The target was MOCS2A from Neoheterodontei, possibly a single domain of the protein: MGELVKITVLFFAKSRELVGNKSSELEVKSDVRPTDLLQSIISKHNSLQILSGSLLLSINEDYVDINSEEIVSLKSGDTVAVIPPISGG

The starting design was a 90-residue minibinder: MNEEIRELVKEIIDLMETILKPPSIKPYIDILIKLIRKLFKKMKEKGLEGSPAYMRLRSLLGVIISEADEDEELARTAIRIIIRVLKKLL

Predicted complex (target, then binder):
């Protein structure tokens, strides 16, 4: 279940400013831990590194706990949102 | 969950689902922001400021405020994510 799938990554607010685009396409393993997914996104978009301890993820509009040990299953066409941290946090 | 918070959550979900139907969300954004801030106030009064739901909602409200005039599709996406967060509170 480690096949590569093509996902769309969305960037909002500060994340969009840092990346310079509202979206990007990325190939990732279909079965990943949330933290590995986040690191793949940051590897492609290094400007996000300055927010890395604070970014939040959603997959298909449902929040994912970055620290979860649960493997998430992705398929081609899935949408991943990179949500910047709250102010002061 | 506090009944007052539950009723406000239901009201916000209903509004969000309604405002996603018209061609533009812009006419409704100010009322939506006011209701979400009312929810924040109620959650703070009940000691929920540190909860994952509160923090997620805070981040998403910031996205809506930043994106509503810049990229309406991104603001709509943030609204849909909030609906999912709020439904899990019920």
């Amino acid at each position: 279940m480690g096949e590569l799938v093509k996902i769309t990554v969305l960037f909002f607010a500060k994340s969009r400013e840092l990346v310079g685009n509202k979206s990007s396409e990325l190939e990732v393993k279909s079965d990943v831990r949330p933290t590995d997914l986040l690191q793949s996104i940051i590897s492609k978009h290094n400007s996000l590194q300055i927010l890395s301890g604070s970014l939040l993820l959603s997959i298909n509009e449902d929040y994912v706990d970055i620290n979860s040990e649960e493997i998430v299953s992705l398929k081609s066409g899935d949408t991943v949102a990179v949500i910047p941290p709250i102010s002061g946090g | 969950m506090n009944e007052e918070i539950r009723e406000l959550v239901k009201e916000i979900i209903d509004l969000m689902e309604t405002i996603l139907k018209p061609p533009s969300i812009k006419p409704y954004i100010d009322i939506l922001i006011k209701l979400i801030r009312k929810l924040f106030k109620k959650m703070k009064e009940k000691g929920l400021e540190g909860s994952p739901a509160y923090m997620r909602l805070r981040s998403l409200l910031g996205v809506i405020i930043s994106e509503a005039d810049e990229d309406e599709e991104l603001a709509r996406t943030a609204i849909r994510i909030i609906i999912r967060v709020l439904k899990k509170l019920l």

The site combined an exposed nonpolar patch, including the target's Phe12, Tyr63, Ile83 and Pro84, with charged neighbours: the basic Arg16 and Lys22 and the acidic Glu61 and Asp62. The binder met it with its third and fourth helices. All structures here were modelled, so every effect on binding is a prediction rather than a measurement. Each round began from the best design so far, called the parent.

Round 1 changed the binder's leucine 74 to lysine and isoleucine 81 to arginine, both in helix 4. Leu74 had rested against the target's Phe12 and Lys22, and Ile81 against Glu61 and Tyr63. Predicted affinity was far lower. The variant could not be placed reliably on the target, perhaps because long, charged side chains had replaced two nonpolar contacts.

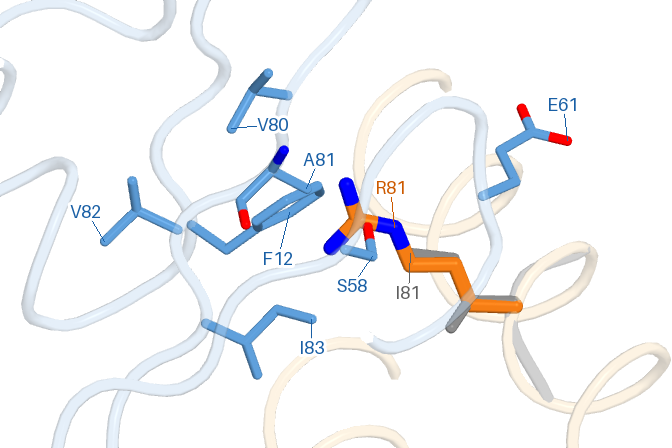
Isoleucine 81 (gray) to arginine (orange) is laid onto the parent's pose, with target residues including Phe12, Ser58 and Glu61 in blue. In every panel, a dashed line is a polar contact in that particular model; the text goes by what most predictions agree on, which may be fewer bonds.

Round 2 changed glutamate 67 to tyrosine in helix 3 and valine 85 to isoleucine in helix 4. Glu67 had formed a salt bridge with the target's Arg16 and a hydrogen bond to its Ala13 backbone, while Val85 had touched Tyr63. The pair was predicted to impair binding. No dependable model emerged. Losing the carboxylate was a plausible cause, since tyrosine cannot supply the salt bridge, but neither substitution was tested alone.

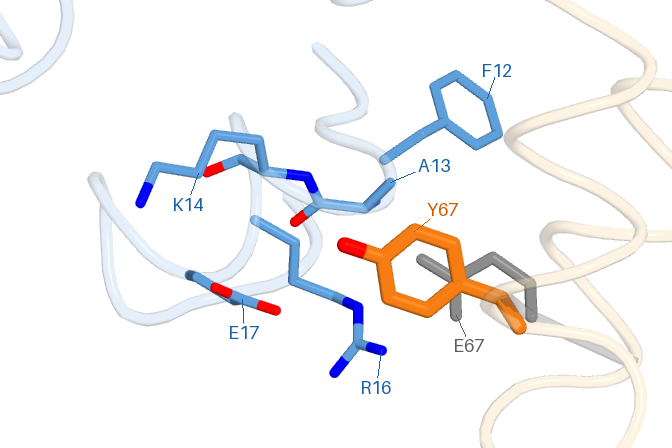
Glutamate 67 to tyrosine is laid onto the parent's pose near the target's Ala13 and Arg16.

Round 3 changed glutamate 73 to arginine and arginine 84 to tyrosine in helix 4. Glu73 had no lasting target contact, whereas Arg84 had lain against the target's Asp62. Together they were predicted to destabilize the complex greatly. The binding arrangement became uncertain. An aromatic ring may have suited the acidic loop poorly, though the charge reversal at position 73 could also have mattered.

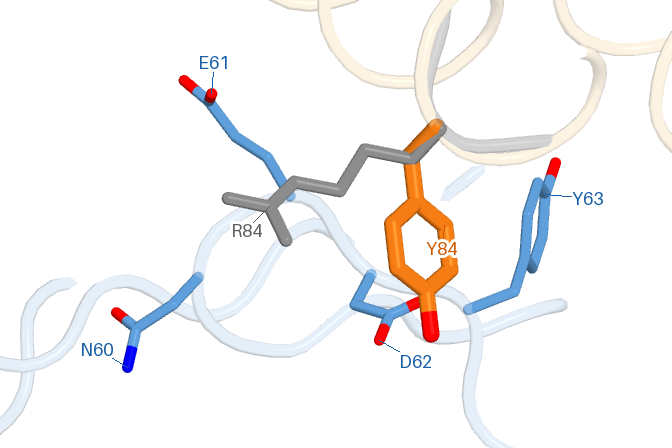
Arginine 84 to tyrosine is laid onto the parent's pose beside the target's Glu61, Asp62 and Tyr63.

Round 4 changed leucine 61 to histidine, at a helix 3 position with no regular target partner. Predicted affinity was about the same, and the parent was kept. The histidine also stayed clear of the target, which probably explained the tolerance. Elsewhere, the binder's Met55 gained contact with the target's Ile86, and Arg84 with Glu61, without evident benefit.

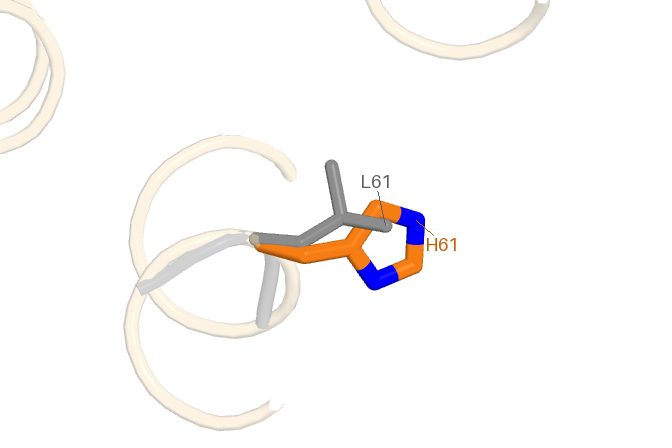
Leucine 61 to histidine is shown with no target residue near enough to draw.

Round 5 changed arginine 56 to asparagine in helix 3, where the arginine had leaned on the target's Tyr63. The predicted effect was strongly negative. The complex could not be modelled with confidence. Arginine can lay its long chain and flat tip along an aromatic ring, and the short, polar asparagine may have been a poor replacement.

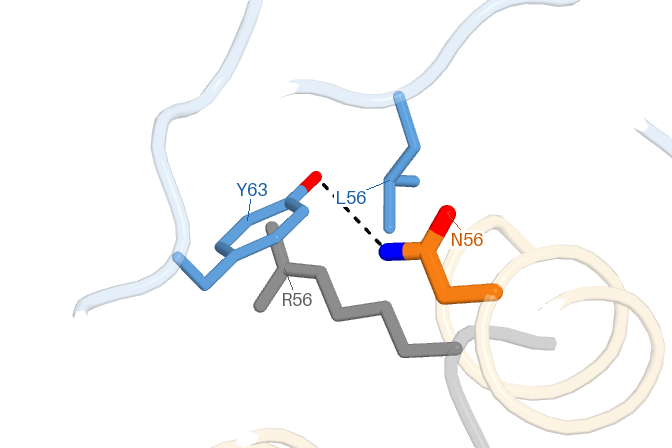
Arginine 56 to asparagine appears with the target's Leu56 and Tyr63.

Round 6 changed valine 63 to leucine in helix 3. The valine had sat against the target's Phe12 and Pro84. This substitution was expected to hurt binding badly. No convincing placement was found. Both residues are nonpolar, so the likely problem was shape: leucine reaches farther and branches differently, which a snug space may not allow.

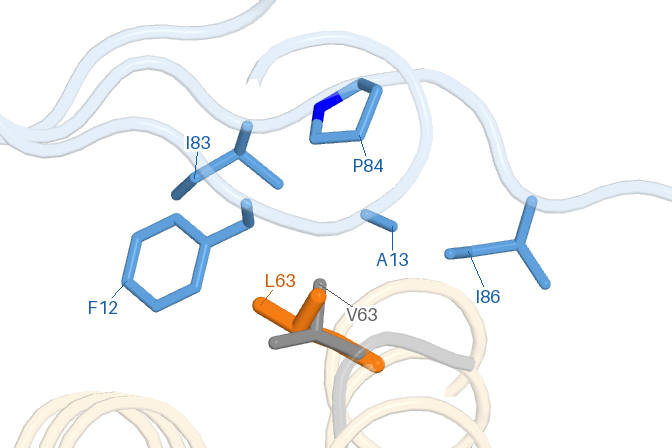
Valine 63 to leucine is shown among the target's Phe12, Ile83 and Pro84.

Round 7 changed arginine 84 to asparagine, at the helix 4 position touching the target's Asp62. Predicted affinity was higher, and this variant became the parent. Asn84 made hydrogen bonds to the target's Asp62 and to the backbone of Glu61. Arginine might seem the natural partner for an acidic loop, but it had formed no salt bridge there, and the short amide apparently offered better geometry.

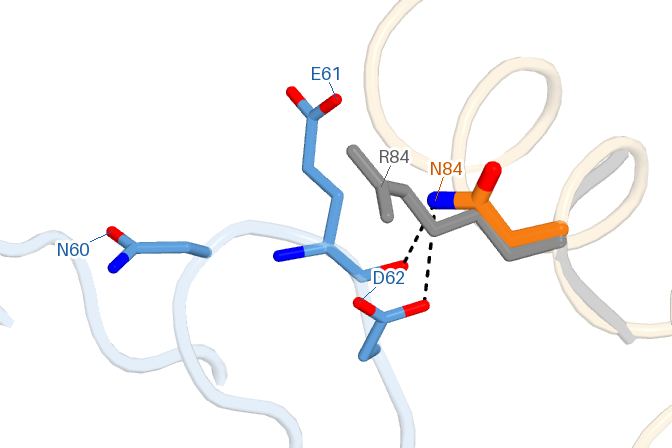
Arginine 84 to asparagine appears beside the target's Asn60, Glu61 and Asp62.

Round 8 changed leucine 60 to glutamine and glutamate 70 to aspartate in helix 3. Leu60 had contacted the target's Tyr63 and Ile83, while Glu70 had only grazed Arg16. The pair was predicted to impair binding severely. The model gave no trustworthy contacts. Putting a polar amide against a nonpolar patch seemed the likelier cause, although the two effects were not separated.

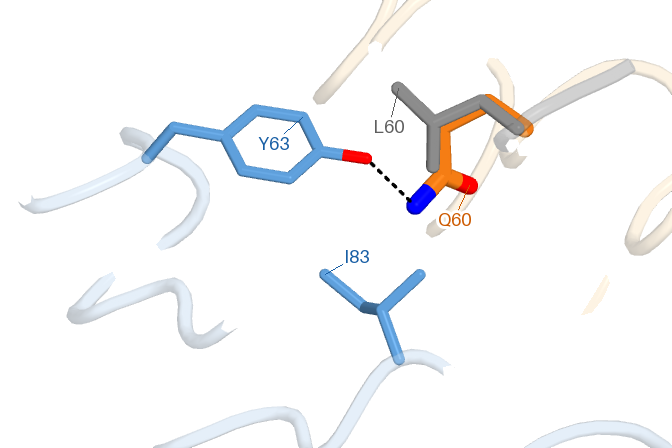
Leucine 60 to glutamine is shown with the target's Tyr63 and Ile83.

Round 9 changed leucine 74 to valine and isoleucine 81 to valine. These shortened the helix 4 side chains that met the target's Phe12 and Lys22, and its Glu61 and Tyr63, respectively. Predicted affinity was much lower. The binder had no well-defined position, suggesting that nonpolar character was insufficient without the size to fill the space.

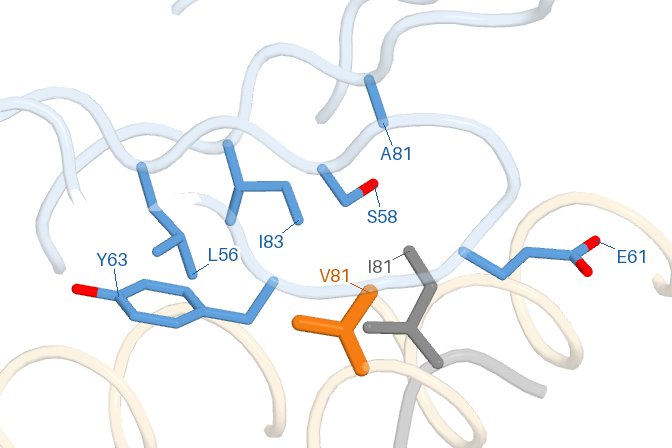
Isoleucine 81 to valine is shown among the target's Leu56, Ser58, Glu61 and Tyr63.

Round 10 changed isoleucine 81 to valine alone, trimming the side chain that touched the target's Glu61 and Tyr63. The predicted effect was again strongly negative. The complex remained uncertain. Removing one methylene group was therefore enough for a large predicted loss, probably by loosening a close fit, and the contribution of Val74 in the previous round stayed unknown.

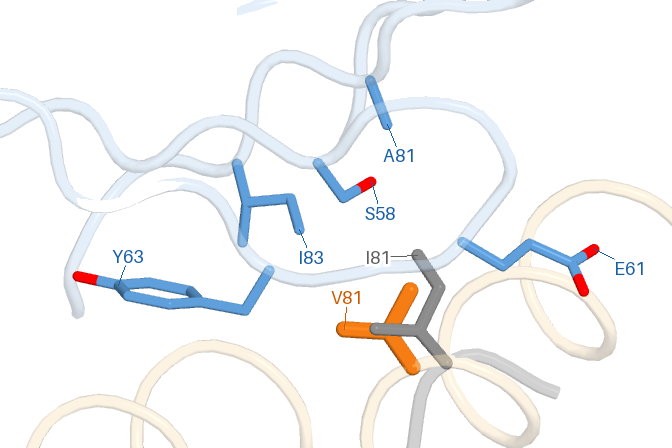
Isoleucine 81 to valine appears with the target's Ser58, Glu61, Tyr63 and Ile83.

Round 11 changed isoleucine 65 to methionine in helix 3 and threonine 77 to methionine in helix 4. Ile65 had no persistent target contact, and Thr77 had touched the target's Phe12. These substitutions were predicted to destabilize the complex markedly. There was no reliable structure to inspect, but a long methionine at position 77 may have crowded the aromatic ring.

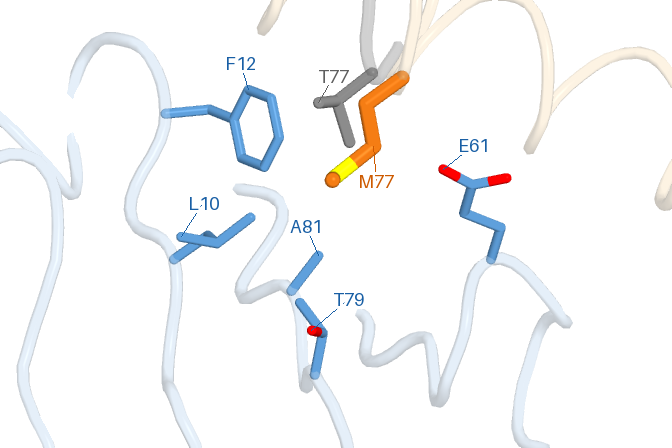
Threonine 77 to methionine is shown near the target's Leu10, Phe12 and Glu61.

Round 12 changed only isoleucine 65 to glutamine, at that same noncontacting helix 3 position. The predicted effect was neutral, and the substitution was not kept. Gln65 found no stable partner, although the binder's Ser66 now touched the target's Ala13. This tolerance pointed toward position 77 as the problem in round 11, without proving it, since glutamine and methionine differ.

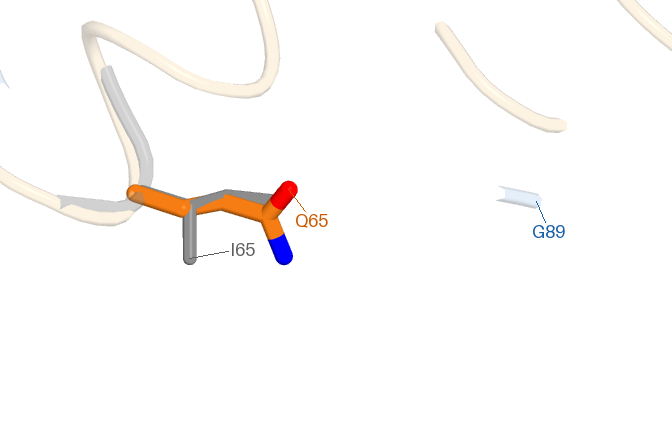
Isoleucine 65 to glutamine appears with the target's Gly89.

Round 13 changed leucine 74 to alanine, removing most of the side chain that lay against the target's Phe12 and Lys22. This was expected to hurt binding. Ala74 still touched Phe12 but no longer reached Lys22. Leucine's length probably let it cover both the ring and the hydrocarbon part of the lysine.

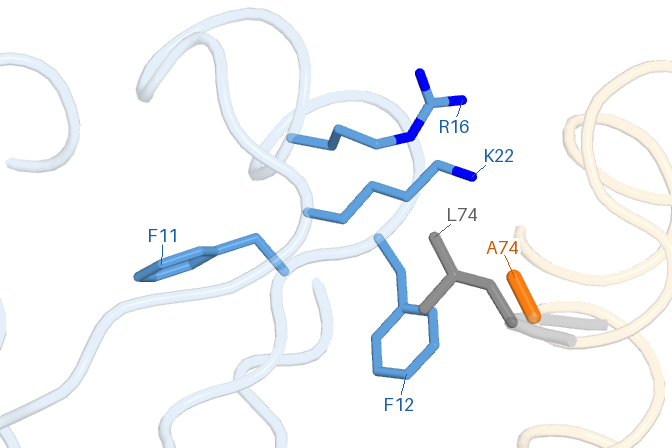
Leucine 74 to alanine is shown with the target's Phe11, Phe12, Arg16 and Lys22.

Round 14 changed leucine 74 to glutamate, placing an acid beside the same target residues, Phe12 and Lys22. Predicted affinity was lower. Glu74 touched Lys22 and formed a salt bridge with it, but lost Phe12. The binder's Ser59 gained contacts with the target's Pro84 backbone and Pro85, and Leu60 with Leu56. Meanwhile, the binder's Arg56 and Leu60 lost their packing against the target's Tyr63, and Val63 lost Pro84. The new interactions apparently did not repay the lost packing.

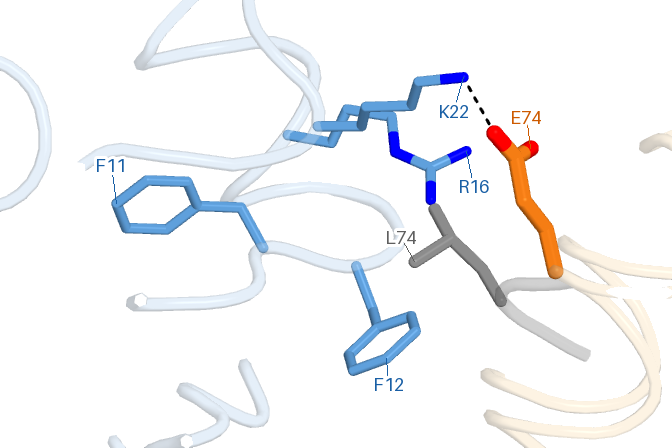
Leucine 74 to glutamate appears with the target's Phe11, Phe12, Arg16 and Lys22.

Round 15 changed arginine 56 to proline and glutamate 70 to glutamine in helix 3. In this parent, Arg56 had both packing and a backbone hydrogen bond with the target's Tyr63, while Glu70 only brushed Arg16. The pair was predicted to improve binding and was carried forward. Pro56 lay against Tyr63, and Gln70 made a hydrogen bond to Arg16. The binder's Ile81 gained the target's Ser58, although Leu60 and Ile81 both left Tyr63, and Lys88 lost its salt bridge to the target's Asp62. Proline's ring often fits well against aromatic faces, and the new hydrogen bond may have helped, but neither substitution could be credited alone.

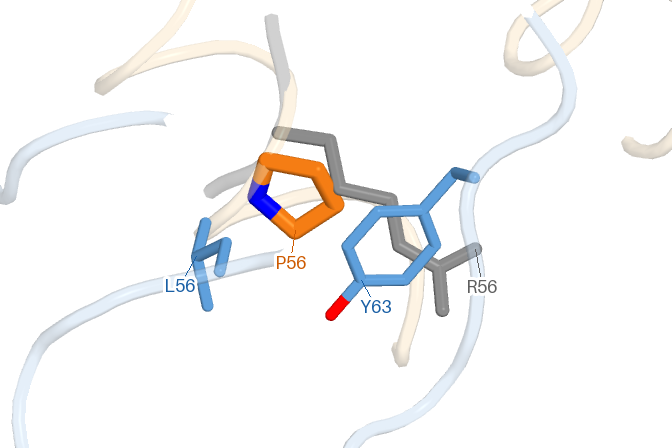
Arginine 56 to proline is shown beside the target's Leu56 and Tyr63.

Round 16 changed proline 56 to asparagine, replacing the ring that rested on the target's Tyr63. Predicted affinity was far lower, so proline stayed. Asn56 still touched Tyr63, but the binder's distant Gln70 lost its hydrogen bond to the target's Arg16. The contacts did not fully explain so large an effect. As in round 5, asparagine may have offered too little nonpolar surface, or it may have shifted helix 3.

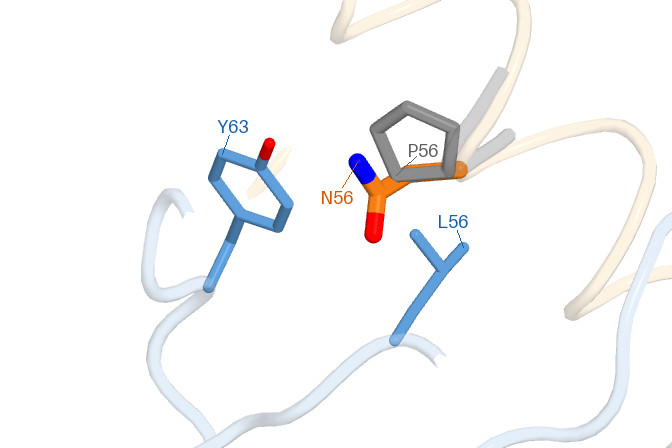
Proline 56 to asparagine appears beside the target's Leu56 and Tyr63.

The best design came from round 15 and combined arginine 56 to proline, glutamate 70 to glutamine and arginine 84 to asparagine. Its predicted affinity was far higher than the starting design's, and its interface was modelled with confidence.

Its sequence was: MNEEIRELVKEIIDLMETILKPPSIKPYIDILIKLIRKLFKKMKEKGLEGSPAYMPLRSLLGVIISEADQDEELARTAIRIIINVLKKLL

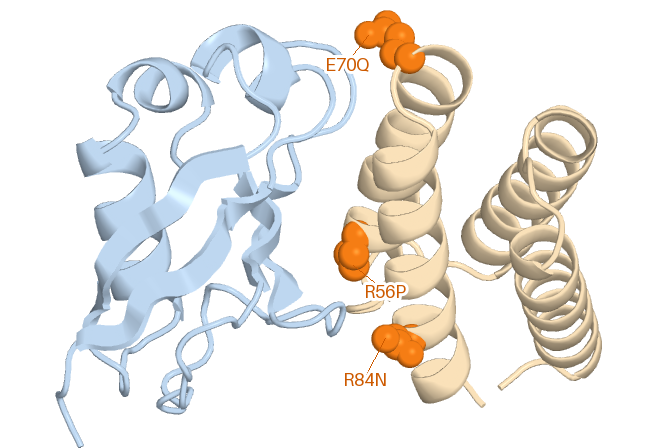
The final complex shows the target in pale blue and the binder in pale orange, with side chains that differ from the start as orange spheres.

Overall, the predictions favored a closely fitted, mostly nonpolar centre. Single substitutions supported the binder's compact Val63 against the target's Phe12 and Pro84, Leu74 spanning Phe12 and Lys22, and the full bulk of Ile81 beside Ser58 and Glu61. Paired substitutions suggested, less firmly, keeping the binder's Leu60 on the target's Ile83 and the small Thr77 on Phe12. The target's Tyr63 was covered by the binder's Pro56 and Val85.

Around that centre, the predictions favored well-placed polar groups: the binder's Asn84 at the target's Glu61 and Asp62, and probably Glu67 and Gln70 at Arg16. Salt bridges from the binder's Asp71 to Lys22 and Arg80 to Glu61 persisted but were never tested, while binder positions 61 and 65 tolerated the polar residues tried. The predictions argued against asparagine at 56, enlarging Val63 to leucine, shortening Leu74 or Ile81, and trading the contact with the target's Phe12 for a salt bridge.